A histidine, the only one in its sequence, sits among the helices of this site, close to charged side chains and a pair of serines. The target is an HTH cro/C1-type domain-containing protein from Hamiltosporidium, possibly just one domain of it, and the binder is an antibody Fv. All structures and outcomes here came from computational prediction, and none was measured.

Target: MPSDFDTKKVVLTKKIPSKPKEIKEEGETEKDFVGKEIGRIIAVKREEKKMTQKQLATRISKPSSLVSEWEHGIAVYDDKIADKFEKVLGIKIKRSNNRK

Starting binder: VH: EVQLQESGPSLVKPSQTLSLTCSVTGDSDSSELWSWIRKFPGNKLEYMGYIITARRTKYHPSLKSRISITRDTSKNQYYLQLNSVTTEDTATYYCASWSTMVWGAGTTVTVSS VL: DIVLTQSPATLSVTPGDSVSLSCRASQSVSSFLHWYQQKSHESPRLLIKYADVKHSGIPSRFSGSGSGTDFTLSINSVETEDFGMYFCQQDYHHPDTFGGGTKLEIK

Structure prediction before any mutation:
């Protein structure tokens, strides 16, 4: 969980409890990451359709780096981006209440 | 298709920094995840770490204090630095592309006085 | 760290034999187990990804199975070009780890 992309980033607080402490949101936020299972589903289906990551990125109007990060499970999860993958690849991506 | 080639010194003295280059040719994607792996005498493989776009890196915990993986996108090259080497760092070093699962040919580095 | 234990360490066979190579994980890696072949003086080559998905261009005699902790690479009717080292790798838990390898050699 180290400093590479996820390790020390903990956070909070768009939503203020009754008595917030002095909070600095910089760099120390909790992340809802895509995870390995969603990444695998995207990668396997993309390869089934014989697309490169760059080709898939073009089809969802996103940078190829975003596709790579989703497939490796290290992207921050976003419902709108998941919708784009579902539509283009014809797959279903599980949505978890804990992701929100 | 993508091809990878490691280059660098074959002999490094203890306490020095090992520096290796991975040169990538062919139809590569700069957003790819690039890894360094090493194979010790005795055929033990160790995943050292990776870099992915925007300088996101992740390192093996045992190497974290002395490893650095960087890139130069203009040259399509990826670099490994391993500081303060000892004879235990003697190994064949590989770079690899994760999404295509292609490995370079490897370069053997001996750490010895 | 997840330990991957490959067995046997060495497997001596005659071309035409069918063989199975085992990889056992110290805890579940789900289906995130990949198989590589490395022949002498060559770079590793991916054979099977995600336990049972054969990589493009890999001969049909190779197949993989398993999930969780127990995984198998099968080679149906070994050919002379198949001799070499075989490694499993998991990338489900950080850090990624490799098995110790199985050497497939001619009897």
């Amino acid at each position: 969980m180290p400093s590479d992309f996820d390790t020390k980033k903990v956070v909070l607080t768009k939503k203020i409890p009754s008595k917030p402490k002095e909070i600095k949101e910089e760099g120390e936020t909790e992340k809802d990451f895509v995870g390995k299972e969603i990444g695998r589903i995207i990668a396997v289906k993309r390869e089934e359709k014989k697309m490169t990551q760059k080709q898939l990125a073009t089809r969802i109007s996103k940078p190829s780096s975003l596709v790579s990060e989703w497939e490796h499970g290290i992207a921050v999860y976003d419902d709108k981006i998941a919708d784009k993958f579902e539509k283009v690849l014809g797959i279903k991506i599980k949505r978890s209440n804990n992701r929100k | 298709e993508v091809q990878l080639q490691e280059s660098g010194p074959s002999l490094v003295k203890p306490s020095q920094t090992l520096s290796l280059t991975c040169s990538v040719t062919g139809d590569s994607d700069s957003s790819e995840l690039w890894s360094w792996i090493r194979k010790f005498p005795g055929n033990k493989l160790e995943y050292m770490g990776y870099i992915i776009t925007a300088r996101r890196t992740k390192y093996h915990p045992s190497l974290k204090s002395r490893i650095s993986i960087t890139r130069d996108t203009s040259k399509n090259q990826y670099y490994l630095q391993l500081n303060s080497v000892t004879t235990e760092d003697t190994a064949t070093y590989y770079c690899a592309s994760w999404s295509t699962m292609v490995w370079g040919a490897g370069t053997t580095v001996t750490v010895s006085s | 760290d997840i330990v991957l234990t490959q067995s046997p360490a060495t497997l001596s066979v005659t071309p035409g034999d069918s063989v199975s190579l085992s990889c056992r994980a110290s805890q579940s890696v789900s289906s995130f187990l990949h198989w590589y072949q490395q022949k002498s003086h060559e770079s590793p080559r991916l054979l099977i990804k995600y336990a049972d998905v054969k990589h493009s261009g890999i001969p049909s005699r190779f197949s993989g199975s398993g999930s969780g902790t127990d995984f198998t690479l099968s080679i149906n009717s070994v050919e002379t070009e198949d001799f070499g080292m075989y490694f499993c790798q998991q990338d489900y838990h950080h850090p990624d780890t490799f098995g110790g390898g199985t050497k497939l050699e001619i009897k």

Numbering runs sequentially along each chain, not by an antibody scheme. Binder residues are marked heavy or light; unmarked residues belong to the target. Initially, the heavy chain lay over H72, S64, S65, S68, E69 and the loop residue I74, while the light chain covered the helix from K36 to E47.

## Variant 1: both chains

The mutations were heavy R56D, light S30G and light D91Y. Heavy R56, in CDR-H2, had formed a salt bridge with E69, hydrogen-bonded to the I74 backbone and rested against F5 and I74. Light S30 had hydrogen-bonded to E37, and the light D91 backbone to K36.

This variant ranked far worse than the start. The aspartate and glycine made no lasting contact, and the tyrosine only grazed M1 and K36. Acidic E69 may have repelled the aspartate, though no mutation was tested separately.

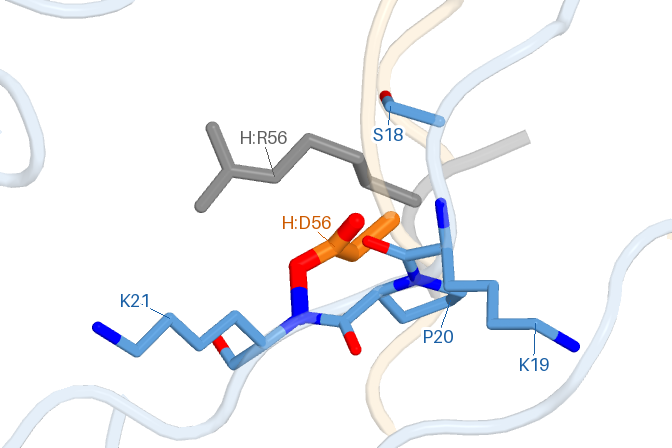
Heavy R56D near target S18 to K21, with the old side chain gray, the new orange and the target blue. In every panel, a dashed line is a polar contact in that particular model; the text follows the consensus of the predictions, so the two can differ.

## Variant 2: heavy 59

Heavy Y59D replaced a CDR-H2 tyrosine that brushed D4. It ranked worse. The aspartate found no partner, and the binder shifted, separating heavy I52 from S68. So faint an original contact hardly explains the drop.

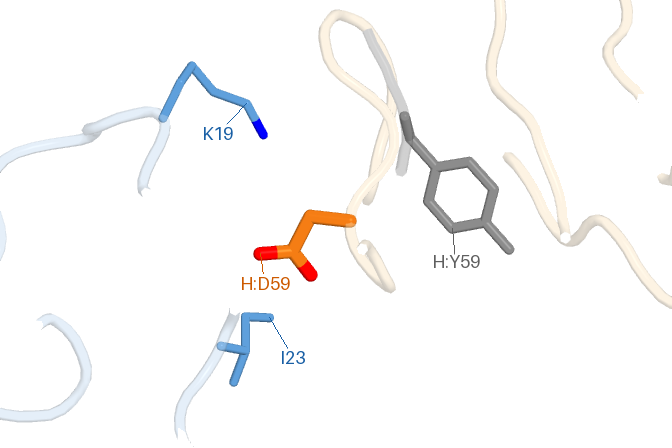
Heavy Y59D with target K19 and I23.

## Variant 3: light-chain aromatics

Light F32V and light Y92E changed rings in CDR-L1 and CDR-L3. Both had leaned on K36, the phenylalanine also on E37 and R40.

The result ranked far worse, with no reliable binding arrangement predicted. Losing both rings may have left too little surface against these long side chains.

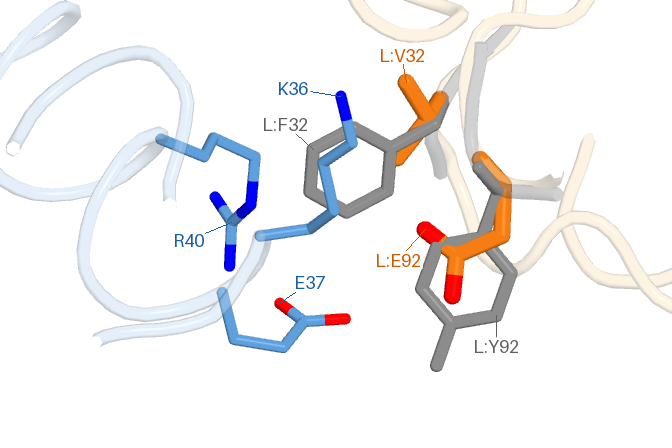
Light F32V and Y92E overlaid on the earlier pose, beside target K36, E37 and R40.

## Variant 4: along CDR-H2

Heavy T53I, R56H and T57N came together. Flanking the arginine that paired with E69, heavy T53 had skimmed S65 and E69, and heavy T57 had skimmed D4 and F5.

The combination ranked worse. The isoleucine just reached S65, while the histidine and asparagine held nothing steadily. The missing salt bridge was a plausible cause.

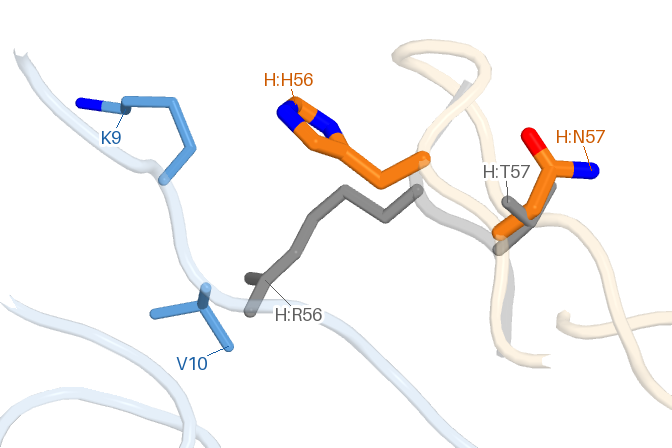
Heavy R56H and T57N with target K9 and V10.

## Variant 5: heavy 56

Heavy R56N changed only the arginine that met F5, E69 and I74. It ranked worse. Shorter and uncharged, asparagine kept none of those contacts, suggesting that reach and positive charge mattered here.

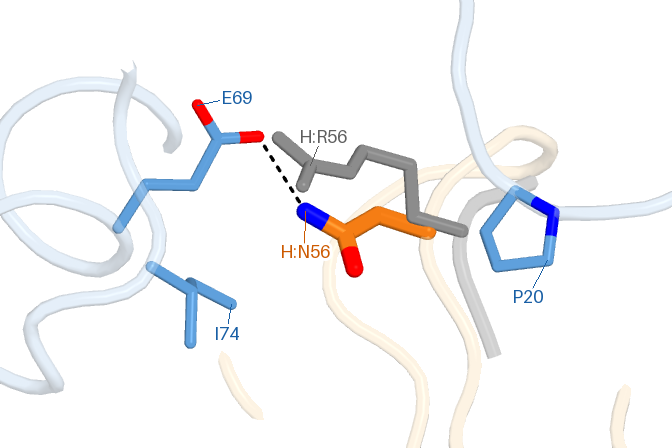
Heavy R56N with target P20, E69 and I74.

## Variant 6: three polar contacts

This variant combined heavy S31Q, heavy R56Y and light K49H. Heavy S31, in CDR-H1, had nestled against S64 and S65, hydrogen-bonding to S64 and S68. Heavy R56 had paired with E69, and framework residue light K49 with E47.

It too ranked worse. The glutamine lost contact, the tyrosine rested on I74, and the histidine hydrogen-bonded to E47. New contacts elsewhere apparently could not offset losses that included both salt bridges.

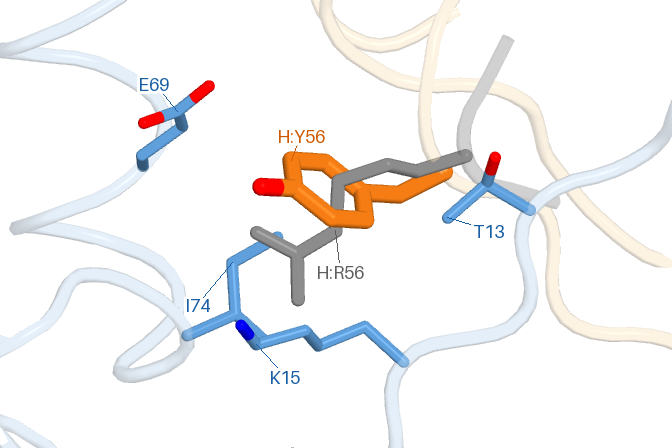
Heavy R56Y with target T13, K15, E69 and I74.

## Variant 7: CDR-H2 and CDR-L1

Next came heavy I52N, heavy K58R and light F32L. Heavy I52 had lain against S68, E69 and I74, heavy K58 against F5, and light F32 across K36, E37 and R40.

The ranking was far worse. The asparagine hydrogen-bonded to E69, but the new arginine made no stable contact, the leucine kept only K36, and heavy R56 left I74. Thinner packing on both chains may have been responsible.

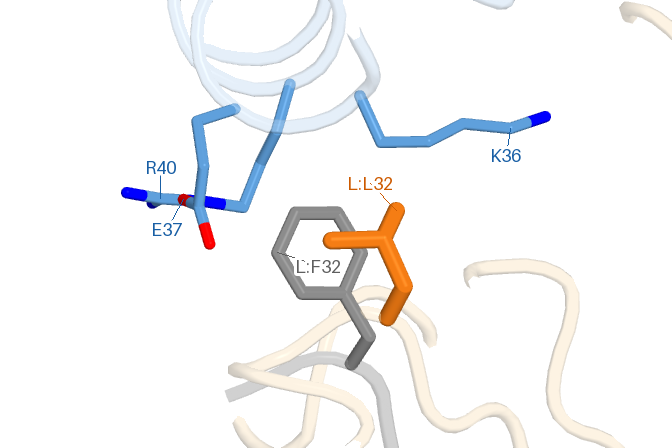
Light F32L with target K36, E37 and R40.

## Variant 8: around the histidine

Heavy L33I and W98M changed CDR-H1 and CDR-H3 residues touching H72, while heavy K58A removed the side chain against F5.

The variant ranked about the same, so the start remained the best design so far. Isoleucine and methionine both met H72, the isoleucine adding S68, and heavy S99 gained a hydrogen bond to Q53. The alanine lost F5. H72 seemed to accept different nonpolar partners.

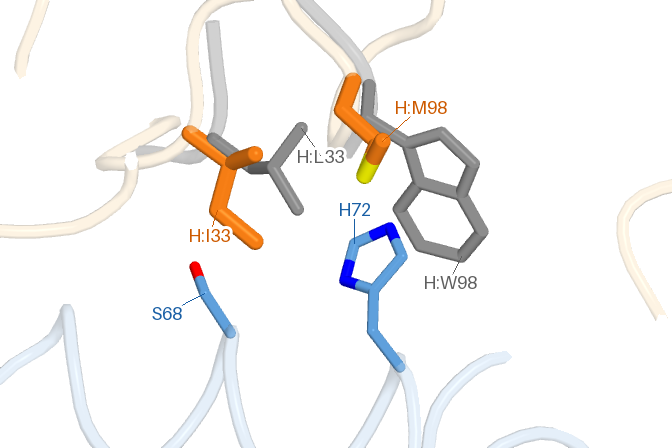
Heavy L33I and W98M with target S68 and H72.

## Variant 9: heavy 52 and 98

Heavy I52T altered the contact with S68, E69 and I74, and heavy W98M the contact with H72. The pair ranked better and became the best design so far.

Threonine only brushed E69 and I74, while methionine stayed on H72. In the shifted pose, heavy R56 left I74, but heavy K58 reached I23, heavy K64 formed a salt bridge with E22, and heavy S99 hydrogen-bonded to Q53. Smaller side chains may have let the binder settle differently, though neither mutation was isolated.

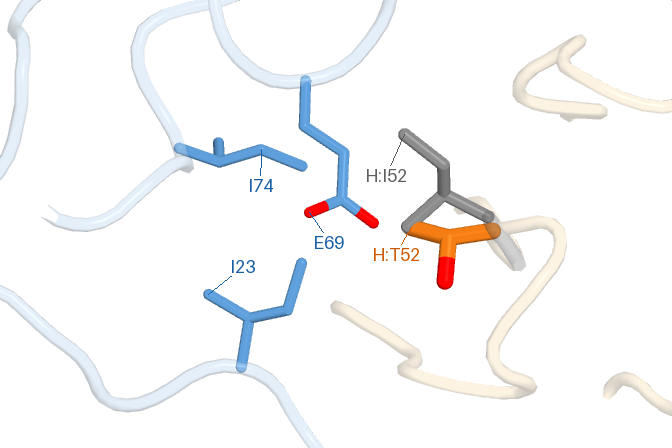
Heavy I52T with target I23, E69 and I74.

## Variant 10: heavy 101

Heavy M101D changed a CDR-H3 residue with no regular target contact. It ranked worse. The aspartate made none either, yet the binder lost its contacts with E22 and I23, and the heavy S99 hydrogen bond to H72. The added charge perhaps disturbed the loop.

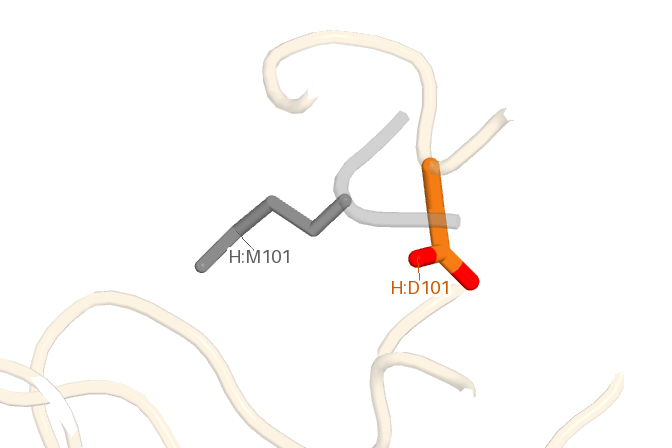
Heavy M101D, with no target residue close enough to draw.

## Variant 11: the light-chain face

Light F32R, Y50V and Y92F altered the rings along the K36 helix. Light F32 had covered K36, E37 and R40, light Y50 in CDR-L2 had covered R40 and V44, and light Y92 had met K36.

This ranked far worse, and the prediction gave no dependable pose. An arginine facing K36 and R40 could have been repelled, and valine offered less surface than tyrosine.

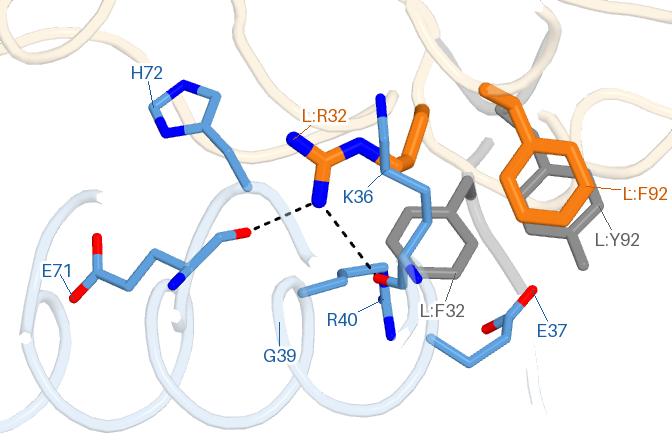
Light F32R and Y92F with target residues including K36, E37 and R40.

## Variant 12: heavy 33 and 55, light 50

Heavy L33G, heavy R55K and light Y50D replaced residues that had, respectively, rested on H72, grazed P20 and covered R40 and V44.

The variant ranked far worse, its placement uncertain. Glycine has no side chain to offer H72, and aspartate is a poor match for nonpolar V44, so either could have contributed.

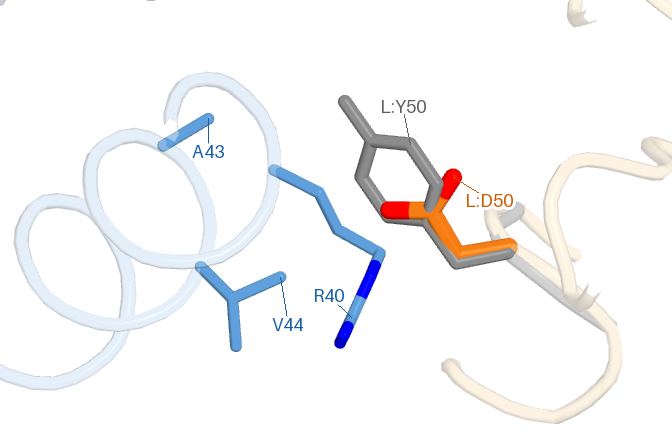
Light Y50D overlaid on the earlier pose, beside target R40, A43 and V44.

## Variant 13: CDR-H1 and CDR-L1

The mutations were heavy S31G, light S31L and light F32Q. Heavy S31 had sat against S64 and S65, light S31 had hydrogen-bonded to R40, and light F32 had spanned K36, E37 and R40.

Together they ranked better, giving a new best design so far. The glycine made no firm contact, but leucine lay against R40 and glutamine against K36, perhaps sharing the ring's former job. Heavy D29 also gained a salt bridge with K54, although heavy E32 came near like-charged E69 and heavy M98 left H72.

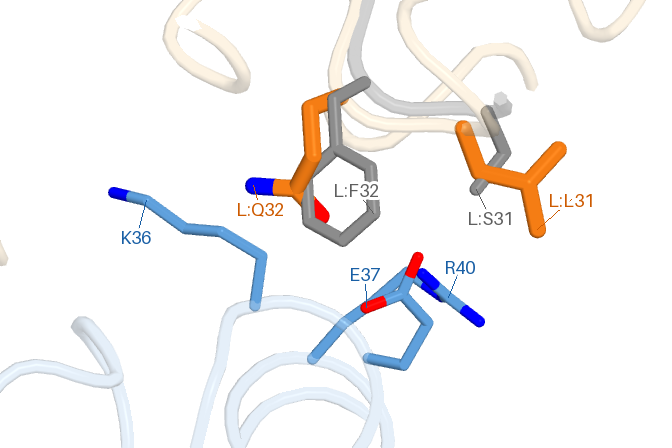
Light F32Q and S31L with target K36, E37 and R40.

## Variant 14: heavy 57

Heavy T57F replaced a threonine hydrogen-bonded to the K21 backbone. The ranking was essentially unchanged, and the mutation was not kept. Phenylalanine lay along P20, K21 and E22, with backbone hydrogen bonds to K21 and I23. Contacts lost at S65, S68 and H72 may have cancelled that gain.

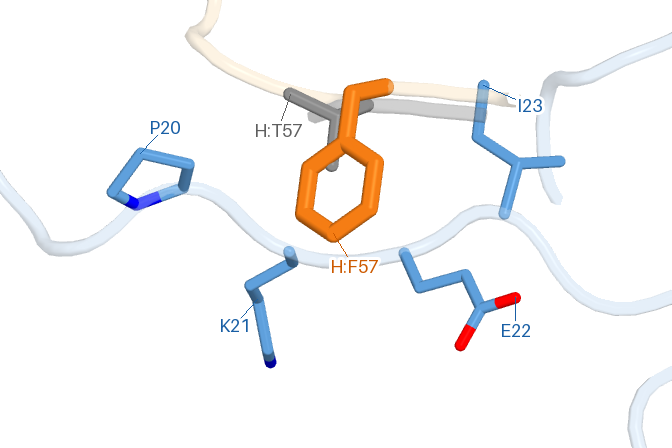
Heavy T57F with target P20 to I23.

## Variant 15: heavy 29, 55 and 57

Heavy D29T, R55V and T57I followed. Heavy D29 had paired with K54 and hydrogen-bonded to S64 through its backbone, heavy R55 had brushed K21, and heavy T57 had bonded to the K21 backbone.

This ranked about level and was set aside. Threonine only grazed K54, valine grazed K21, and isoleucine met P20, E22 and the I23 backbone. Heavy M98 regained H72, so gains and losses possibly balanced.

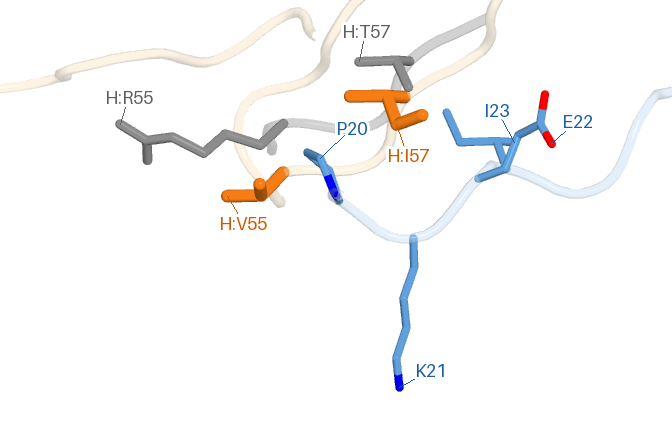
Heavy T57I and R55V with target P20 to I23.

## Variant 16: heavy 33

Heavy L33I, now alone, replaced the leucine against H72. It ranked better and was kept.

Isoleucine touched S68, E69, H72 and I74 only lightly, so the benefit was probably indirect. Heavy M98 returned to H72, heavy D29 and G31 gained hydrogen bonds to S64, and heavy E32 moved away from E69, though the K54 salt bridge was lost. The same mutation had brought no net gain in variant 8, among different neighbours.

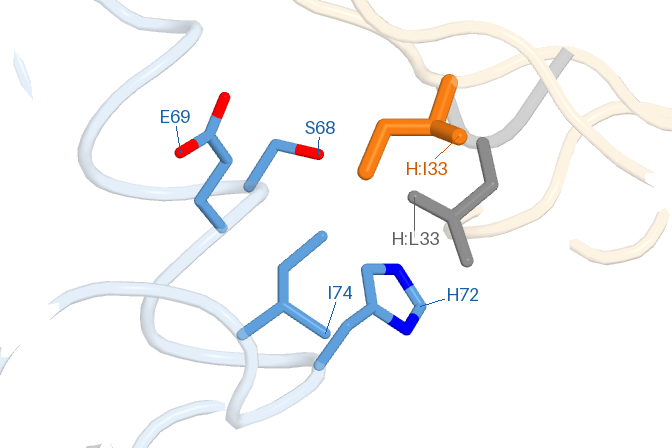
Heavy L33I with target S68, E69, H72 and I74.

## What the target wants

Variant 16 was the best overall, ranking far better than the start with a confidently predicted interface. It carried heavy S31G, L33I, I52T and W98M, and light S31L and F32Q.

Final binder: VH: EVQLQESGPSLVKPSQTLSLTCSVTGDSDSGEIWSWIRKFPGNKLEYMGYITTARRTKYHPSLKSRISITRDTSKNQYYLQLNSVTTEDTATYYCASMSTMVWGAGTTVTVSS VL: DIVLTQSPATLSVTPGDSVSLSCRASQSVSLQLHWYQQKSHESPRLLIKYADVKHSGIPSRFSGSGSGTDFTLSINSVETEDFGMYFCQQDYHHPDTFGGGTKLEIK

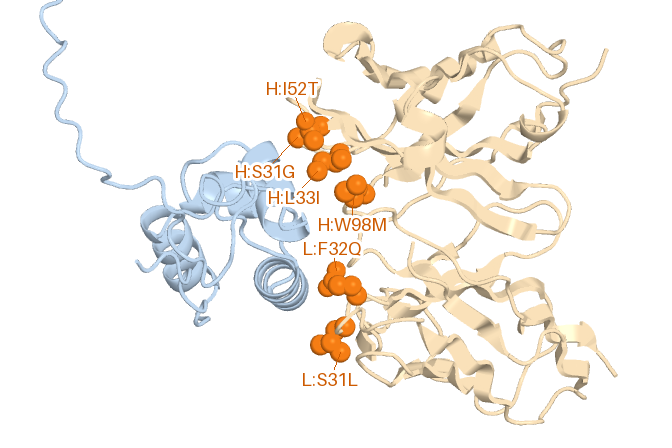
The final complex, with the target pale blue, the binder pale orange and the changed side chains as orange spheres.

On the heavy chain, the predictions favor arginine at 56 for E69 and a nonpolar side chain at 98 for H72, with isoleucine at 33 nearby. Small residues complete this face: heavy D29 and G31 bonding to S64, heavy S99 to Q53 and H72, and threonine at heavy 52.

On the light chain, they favor tyrosine at 50 across R40, A43 and V44, tyrosine at 92 against K36 and E37, and lysine at 49 for E47. Light Q32 against K36 succeeded in company with light L31 against R40.

The predictions argue against replacing heavy R56, putting aspartate at heavy 59 or 101, or removing several light-chain rings together. Extra contact with P20 to I23 brought no clear predicted gain.